# Side-chain changes in a minibinder against a prolyl isomerase

A tyrosine on a target loop stands out at this site: the starting binder meets it from two helices and a loop, and hydrogen-bonds to its backbone. The target is a peptidyl-prolyl cis-trans isomerase from the Patescibacteria group, and the design is a 63-residue minibinder. All structures are computer models, and all binding effects are predicted from them rather than measured.

Target sequence: MEAITDGQFDELKSEPIIPSSLGIEILVPGSGEAVKIGDRVKVNYSGSFLDGEEFDSNWNKGNPFIFPGGAGYVIKGWDFGLIGMRVGEKRKLTVPPELGYGVTGTPGGLIPPNATLVFEVELLGINNQ

Starting binder: QSFFNELFKGSPSLSALKILLSEEQFKELIKEIEKLSEKEFQKIFEGIDKKFFIEVAKENLSQ

The predicted pose of the binder on its target:
């Protein structure tokens, strides 16, 4: 992948540079159009800590999570990690704290400070098309 | 000071709001966001369109 974020003006198109600290593993390939910045995506997911303890999931609940990808609606690890997914694809994302909830974590401590998070994310749809 | 005020100080993502709030609290959050002017909304959710954010948030409730 070419480095296009070194301050050069790219007036035609630019792809985001995926931080090297973000772990991305494709578990199940998808097909069709790839997610682009701003696409409204529909996902199932589970989130766990490094030790495997789950802190959140919408898996099998019938309530997919919907948001514009790459647009600041979700943590940075997801904004970067979902770009390029195709419908049916499942990814494992290993999100360091700087791309997750940082040194602060969440209010109430569900996500503690400096937590590395592991997500499995399945893309169910793009823009309901 | 209210829970929502503390939550808004961190420029929260939709994912954080979904994790932290009960369904009832999330519905109330949407009502509070609807009362905000566009400028007030932008101070909290920089670079995100208010109308679109509300539509996305409500879509996550109507399942």
């Amino acid at each position: 992948m070419e480095a296009i974020t070194d301050g050069q003006f790219d007036e035609l198109k630019s792809e985001p540079i995926i931080p090297s600290s973000l772990g991305i593993e494709i578990l199940v390939p998808g097909s069709g159009e790839a997610v682009k910045i701003g696409d409204r995506v529909k996902v199932n997911y589970s989130g766990s800590f490094l030790d495997g303890e789950e802190f959140d999931s919408n898996w099998n609940k019938g309530n997919p999570f919907i948001f514009p990808g790459g647009a600041g609606y979700v943590i940075k690890g997801w904004d970067f990690g979902l770009i390029g997914m195709r419908v049916g694809e499942k990814r494992k994302l290993t999100v360091p704290p700087e791309l997750g909830y940082g040194v602060t974590g969440t209010p109430g401590g569900l996500i503690p400070p400096n937590a590395t998070l592991v997500f499995e994310v399945e893309l169910l749809g793009i823009n309901n098309q | 000071q209210s829970f929502f005020n503390e939550l808004f100080k961190g420029s929260p993502s939709l994912s954080a709001l979904k994790i932290l709030l009960s369904e009832e609290q999330f519905k109330e959050l949407i009502k509070e966001i609807e009362k905000l002017s566009e400028k007030e909304f932008q101070k909290i959710f920089e670079g995100i369109d208010k109308k679109f954010f509300i539509e996305v948030a409500k879509e996550n409730l109507s399942q």

That tyrosine is the target's Tyr73. Binder helix 2 lies against it and reaches target Phe65, Val74, Thr106, Pro107 and Leu110. Binder helix 5 follows the target strand from Phe65 to Pro68 and forms a salt bridge with target Arg40.

## 1. N60S

The N60S variant, set against the starting design, is a weaker predicted binder. In helix 5, binder Asn60 rests against target Phe65 and Ile66 and hydrogen-bonds to the Ile66 backbone. Serine may be too short to make that bond, though the candidate has no reliable placement to check. Asn60 stays.

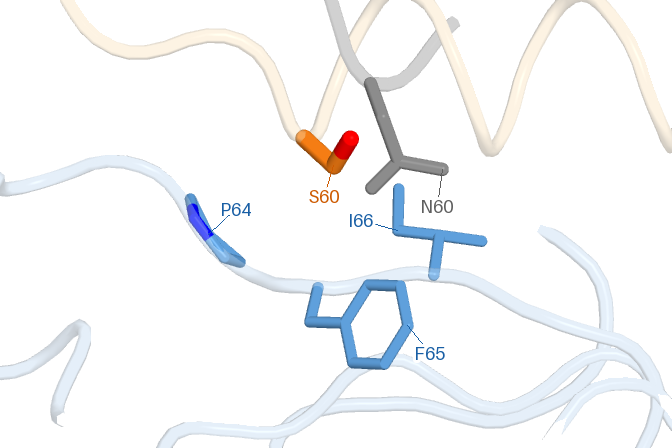
N60S beside target Pro64, Phe65 and Ile66, with the old side chain gray, the new one orange and target residues blue. The close-ups each come from a single predicted structure, whose polar contacts are dashed; a bond that most other predictions lack is treated as absent in the text.

## 2. S13T

The predicted effect of S13T on binding is neutral. Binder Ser13, in the loop before helix 2, contacts target Val74, and threonine also reaches Tyr73. Elsewhere, binder Phe52 picks up target Tyr73 and binder Gln63 picks up target Ile66, while binder Val56 loses target Phe67. The reshuffle brings no clear benefit, so Ser13 remains.

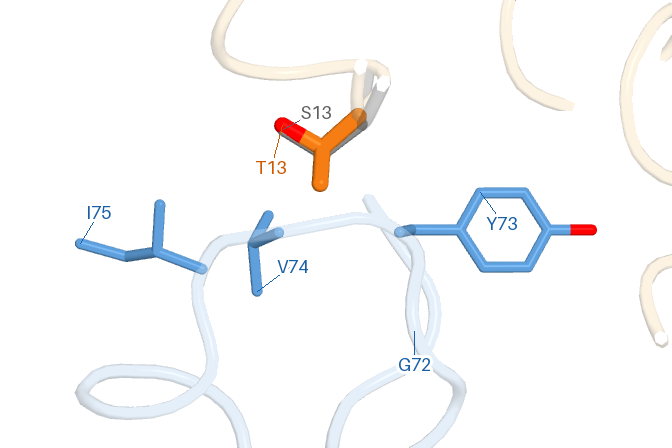
S13T with the target loop from Gly72 to Ile75.

## 3. F52E

Should the binder carry F52E, its affinity is predicted to rise. Binder Phe52, in helix 5, lies against target Arg40 and Pro68, whereas glutamate only grazes those residues and Tyr73. A negative charge plausibly suits the arginine's surroundings better than an aromatic ring does, although no salt bridge appears in this model. F52E is carried forward.

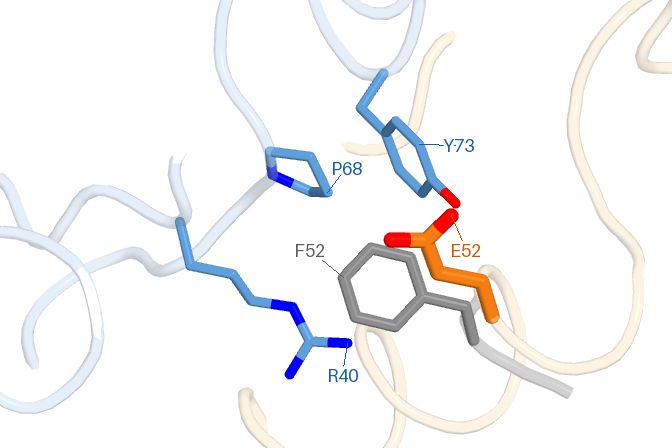
F52E near target Arg40, Pro68 and Tyr73.

## 4. S13N

Set against the best design so far, the S13N variant is modelled as an equivalent binder. Like threonine, asparagine keeps target Val74 and adds Tyr73. Extra contact from this binder loop position again seems to count for little, and the change is dropped.

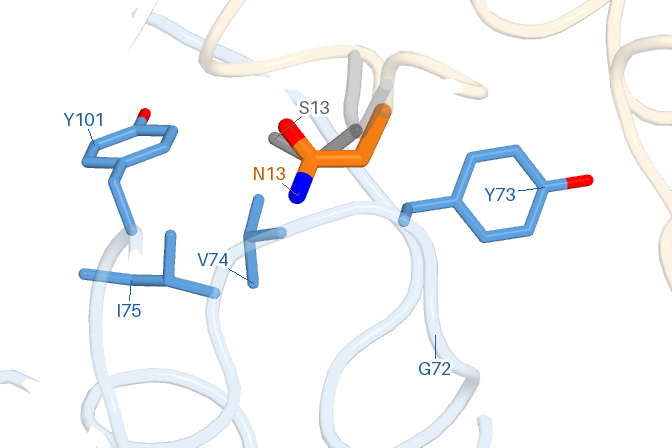
S13N with target Gly72, Tyr73, Val74, Ile75 and Tyr101.

## 5. S62A

For S62A, the computed effect is neutral. Ser62, in the binder's tail, only brushes target Asn63, and alanine makes no lasting contact. A hydrogen bond from binder Ser15 to target Tyr101 also disappears, at no evident cost. Ser62 stays.

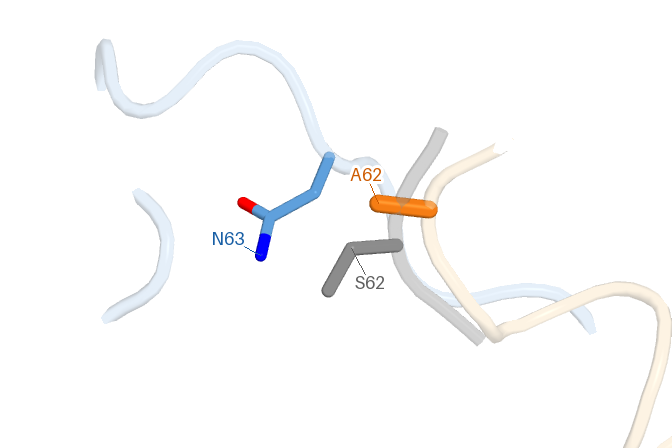
S62A beside target Asn63.

## 6. D49L

With D49L, the binder's affinity is expected to fall. Asp49, in the binder loop before helix 5, hardly meets target Tyr73, and the leucine candidate cannot be placed with confidence. The contacts do not explain the loss; perhaps aspartate helps shape the loop. Asp49 is retained.

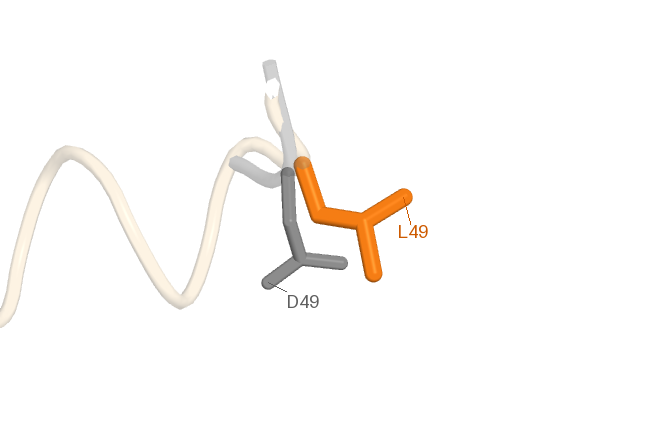
D49L laid onto the earlier design's pose, with no target residue close enough to draw.

## 7. Q63N

The Q63N variant is predicted to bind about as well as the best design so far. The binder's last residue, Gln63, skims target Gly62 and Asn63, while the shorter asparagine has no persistent partner. There appears to be little to lose here, and the change is not kept.

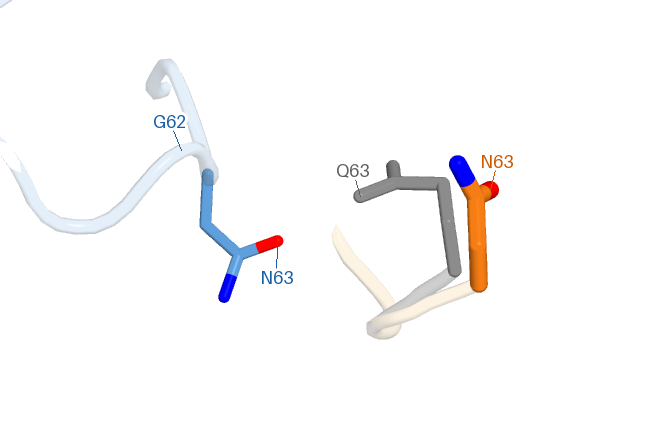
Q63N near target Gly62 and Asn63.

## 8. N60V

The modelled effect of N60V is strongly unfavorable. Valine's side chain cannot replace the hydrogen bond from binder Asn60 to the target Ile66 backbone, and its branching suits helices poorly. No dependable bound arrangement emerges. Together with serine, this suggests that the position needs both the reach and the polarity of the amide. Asn60 stays.

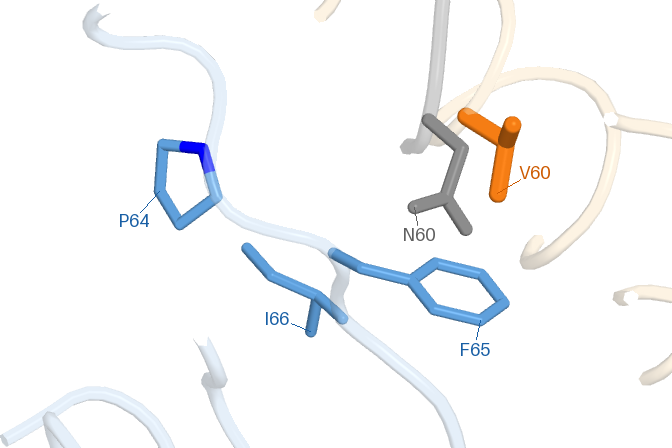
N60V beside target Pro64, Phe65 and Ile66.

## 9. L20D

Should the binder carry L20D, its predicted affinity holds steady. In helix 2, binder Leu20 leans on target Thr106 and Pro107. Aspartate instead hydrogen-bonds to Thr106 and to the backbone of target Gly108, against which it also rests. Binder Leu7 now meets target Pro107, and binder Ile19 gains target Phe55 and Ile111. The new contacts seem to offset the lost ones, and Leu20 remains.

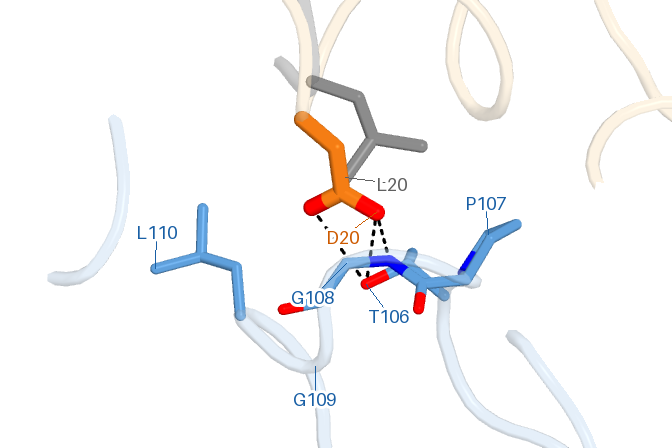
L20D with the target loop from Thr106 to Leu110.

## 10. F53H

Against the best design so far, the F53H variant is a much weaker predicted binder. Binder Phe53, in helix 5, sits against target Tyr73 and hydrogen-bonds to it through its own backbone. The histidine candidate's position on the target is uncertain. Its smaller, more polar ring may serve poorly against the tyrosine or within the binder's fold. Phe53 is retained.

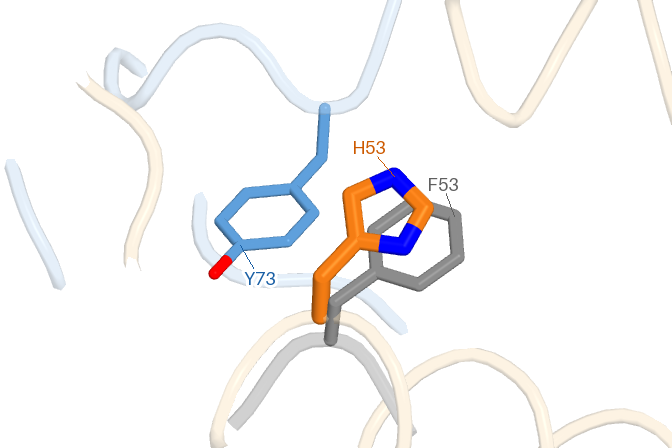
F53H beside target Tyr73.

## 11. Q25E

Q25E is computed to be neutral for binding. Neither glutamine nor glutamate at this position in binder helix 3 keeps in contact with the target, which probably explains why the added charge matters little. Gln25 stays.

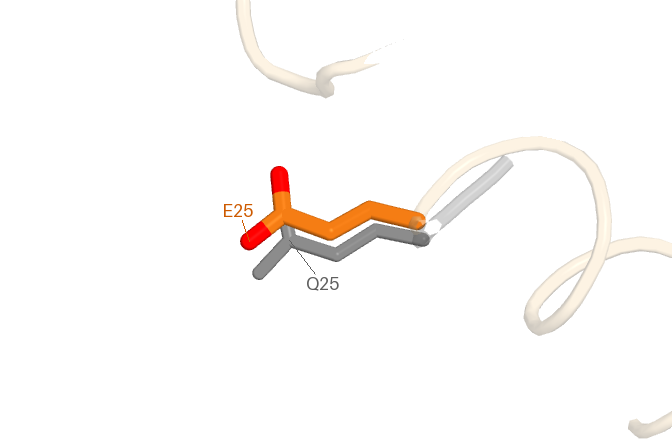
Q25E, with no target residue near enough to draw.

## 12. I19L

With I19L, affinity for the target is expected to rise. Binder Ile19, in helix 2, contacts target Asp56 and Leu110. Leucine keeps both and adds Phe55, Tyr101 and Ile111. Moving the branch point outward apparently fits the same bulk better into this largely hydrophobic patch. Binder Ser15 also trades its hydrogen bond to target Tyr101 for one to the target Ile75 backbone. I19L joins F52E.

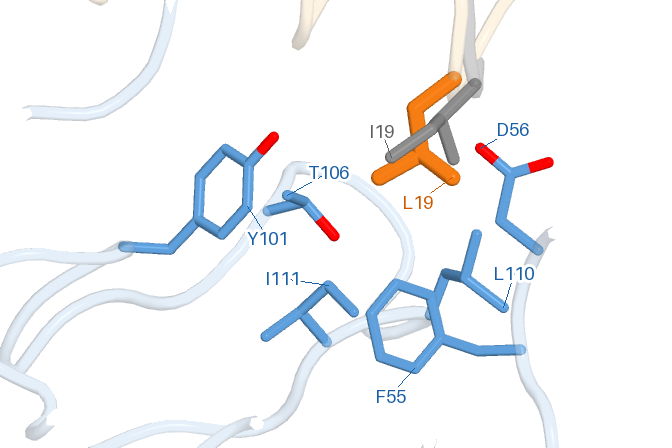
I19L among target Phe55, Asp56, Tyr101, Thr106, Leu110 and Ile111.

## 13. A16E

The A16E variant is modelled as a stronger binder than the best design so far. Binder Ala16, in helix 2, touches target Tyr101, and glutamate extends to Thr106 as well, so its length may be what helps. Meanwhile binder Glu52 gains a hydrogen bond to target Tyr73, and binder Leu19 loses touch with target Tyr101. A16E is carried forward.

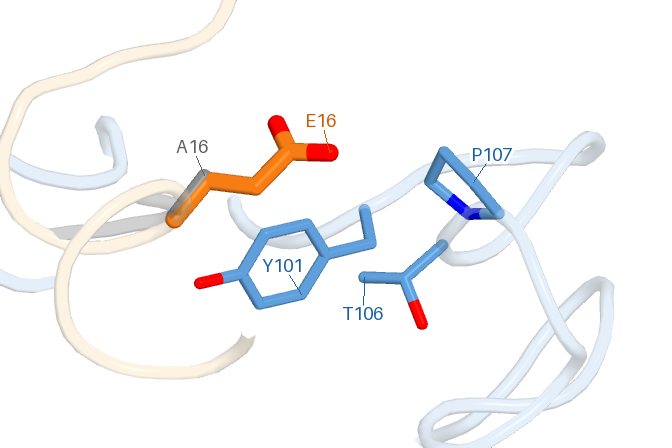
A16E near target Tyr101, Thr106 and Pro107.

## 14. S11K

The predicted effect of S11K is favorable for binding. Binder Ser11, in a loop, has only marginal contact with target Met1, and lysine finds no regular partner on the target. The contacts leave this gain unexplained. S11K is kept.

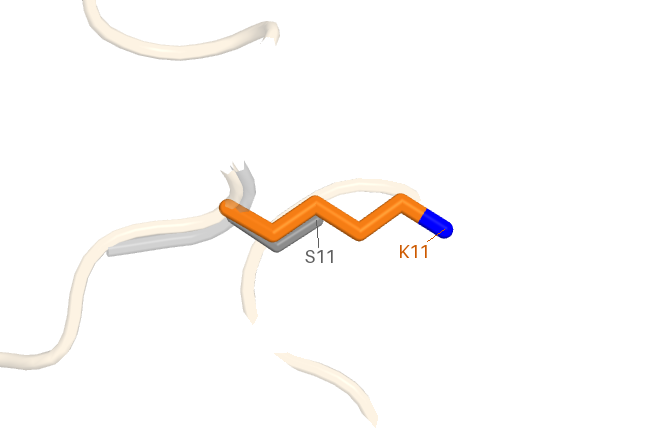
S11K, with no target residue within drawing range.

## 15. V56W

Should the binder carry V56W, its affinity is predicted to fall sharply. Binder Val56, in helix 5, nestles against target Phe67, Pro68 and Tyr73. Tryptophan is probably too large for that space, though no trustworthy complex is available to confirm a clash. Val56 stays.

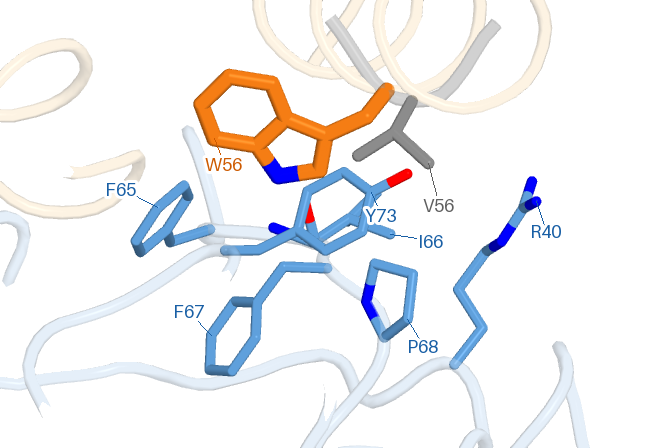
V56W laid onto the earlier design's pose, with target Arg40, Phe65 to Pro68, and Tyr73.

## 16. E16A

Set against the best design so far, the E16A variant is a weaker computed binder. Binder Glu16 spans target Tyr101 and Thr106, whereas alanine scarcely reaches Tyr101. Binder Lys18 also loses a hydrogen bond to target Tyr45. The reversal agrees with candidate 13, and Glu16 remains.

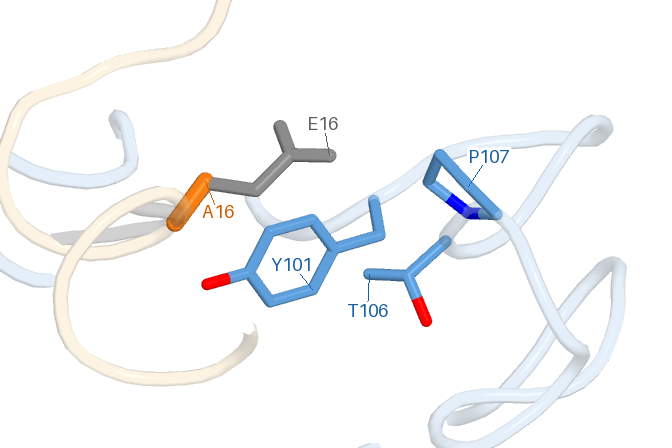
E16A near target Tyr101, Thr106 and Pro107.

## The resulting design

The best design overall is candidate 14, carrying S11K/A16E/I19L/F52E. It is predicted to bind far better than the start, and its interface is modelled with confidence.

Final binder: QSFFNELFKGKPSLSELKLLLSEEQFKELIKEIEKLSEKEFQKIFEGIDKKEFIEVAKENLSQ

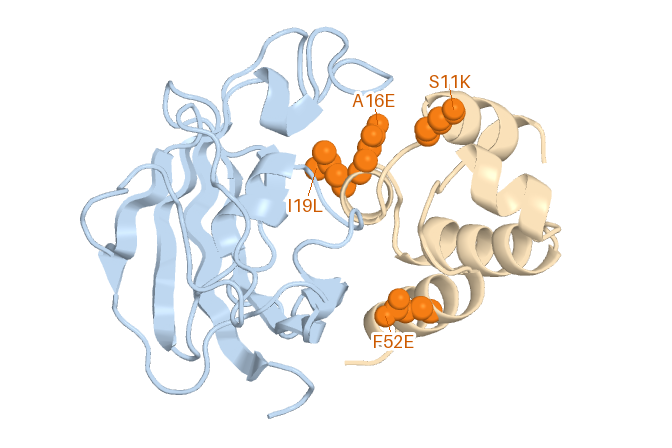
The whole final complex, with the target pale blue, the binder pale orange and the side chains changed by S11K/A16E/I19L/F52E as orange spheres.

## What this target wants

The predictions favor a binder that surrounds target Tyr73. Binder Leu14 and Ser15 bond to it backbone to backbone, while Leu14, Ile48, Phe53 and Val56 supply hydrophobic surface. On helix 5, the models prefer phenylalanine at 53, compact valine at 56 and asparagine at 60 for the target Ile66 backbone. Glutamate suits position 52, which in the final model joins binder Glu59 in salt bridges to target Arg40.

On helix 2, the predictions favor leucine at 19 against target Leu110 and Ile111, and glutamate at 16 across target Tyr101 and Thr106. Lysine at binder position 11 is also favored, for no reason visible in the contacts. The changes tried at binder positions 13, 20, 25, 62 and 63 make little predicted difference.

The models argue most strongly against histidine at 53, bulky tryptophan at 56 and valine at 60, and also against serine at 60 and leucine at 49.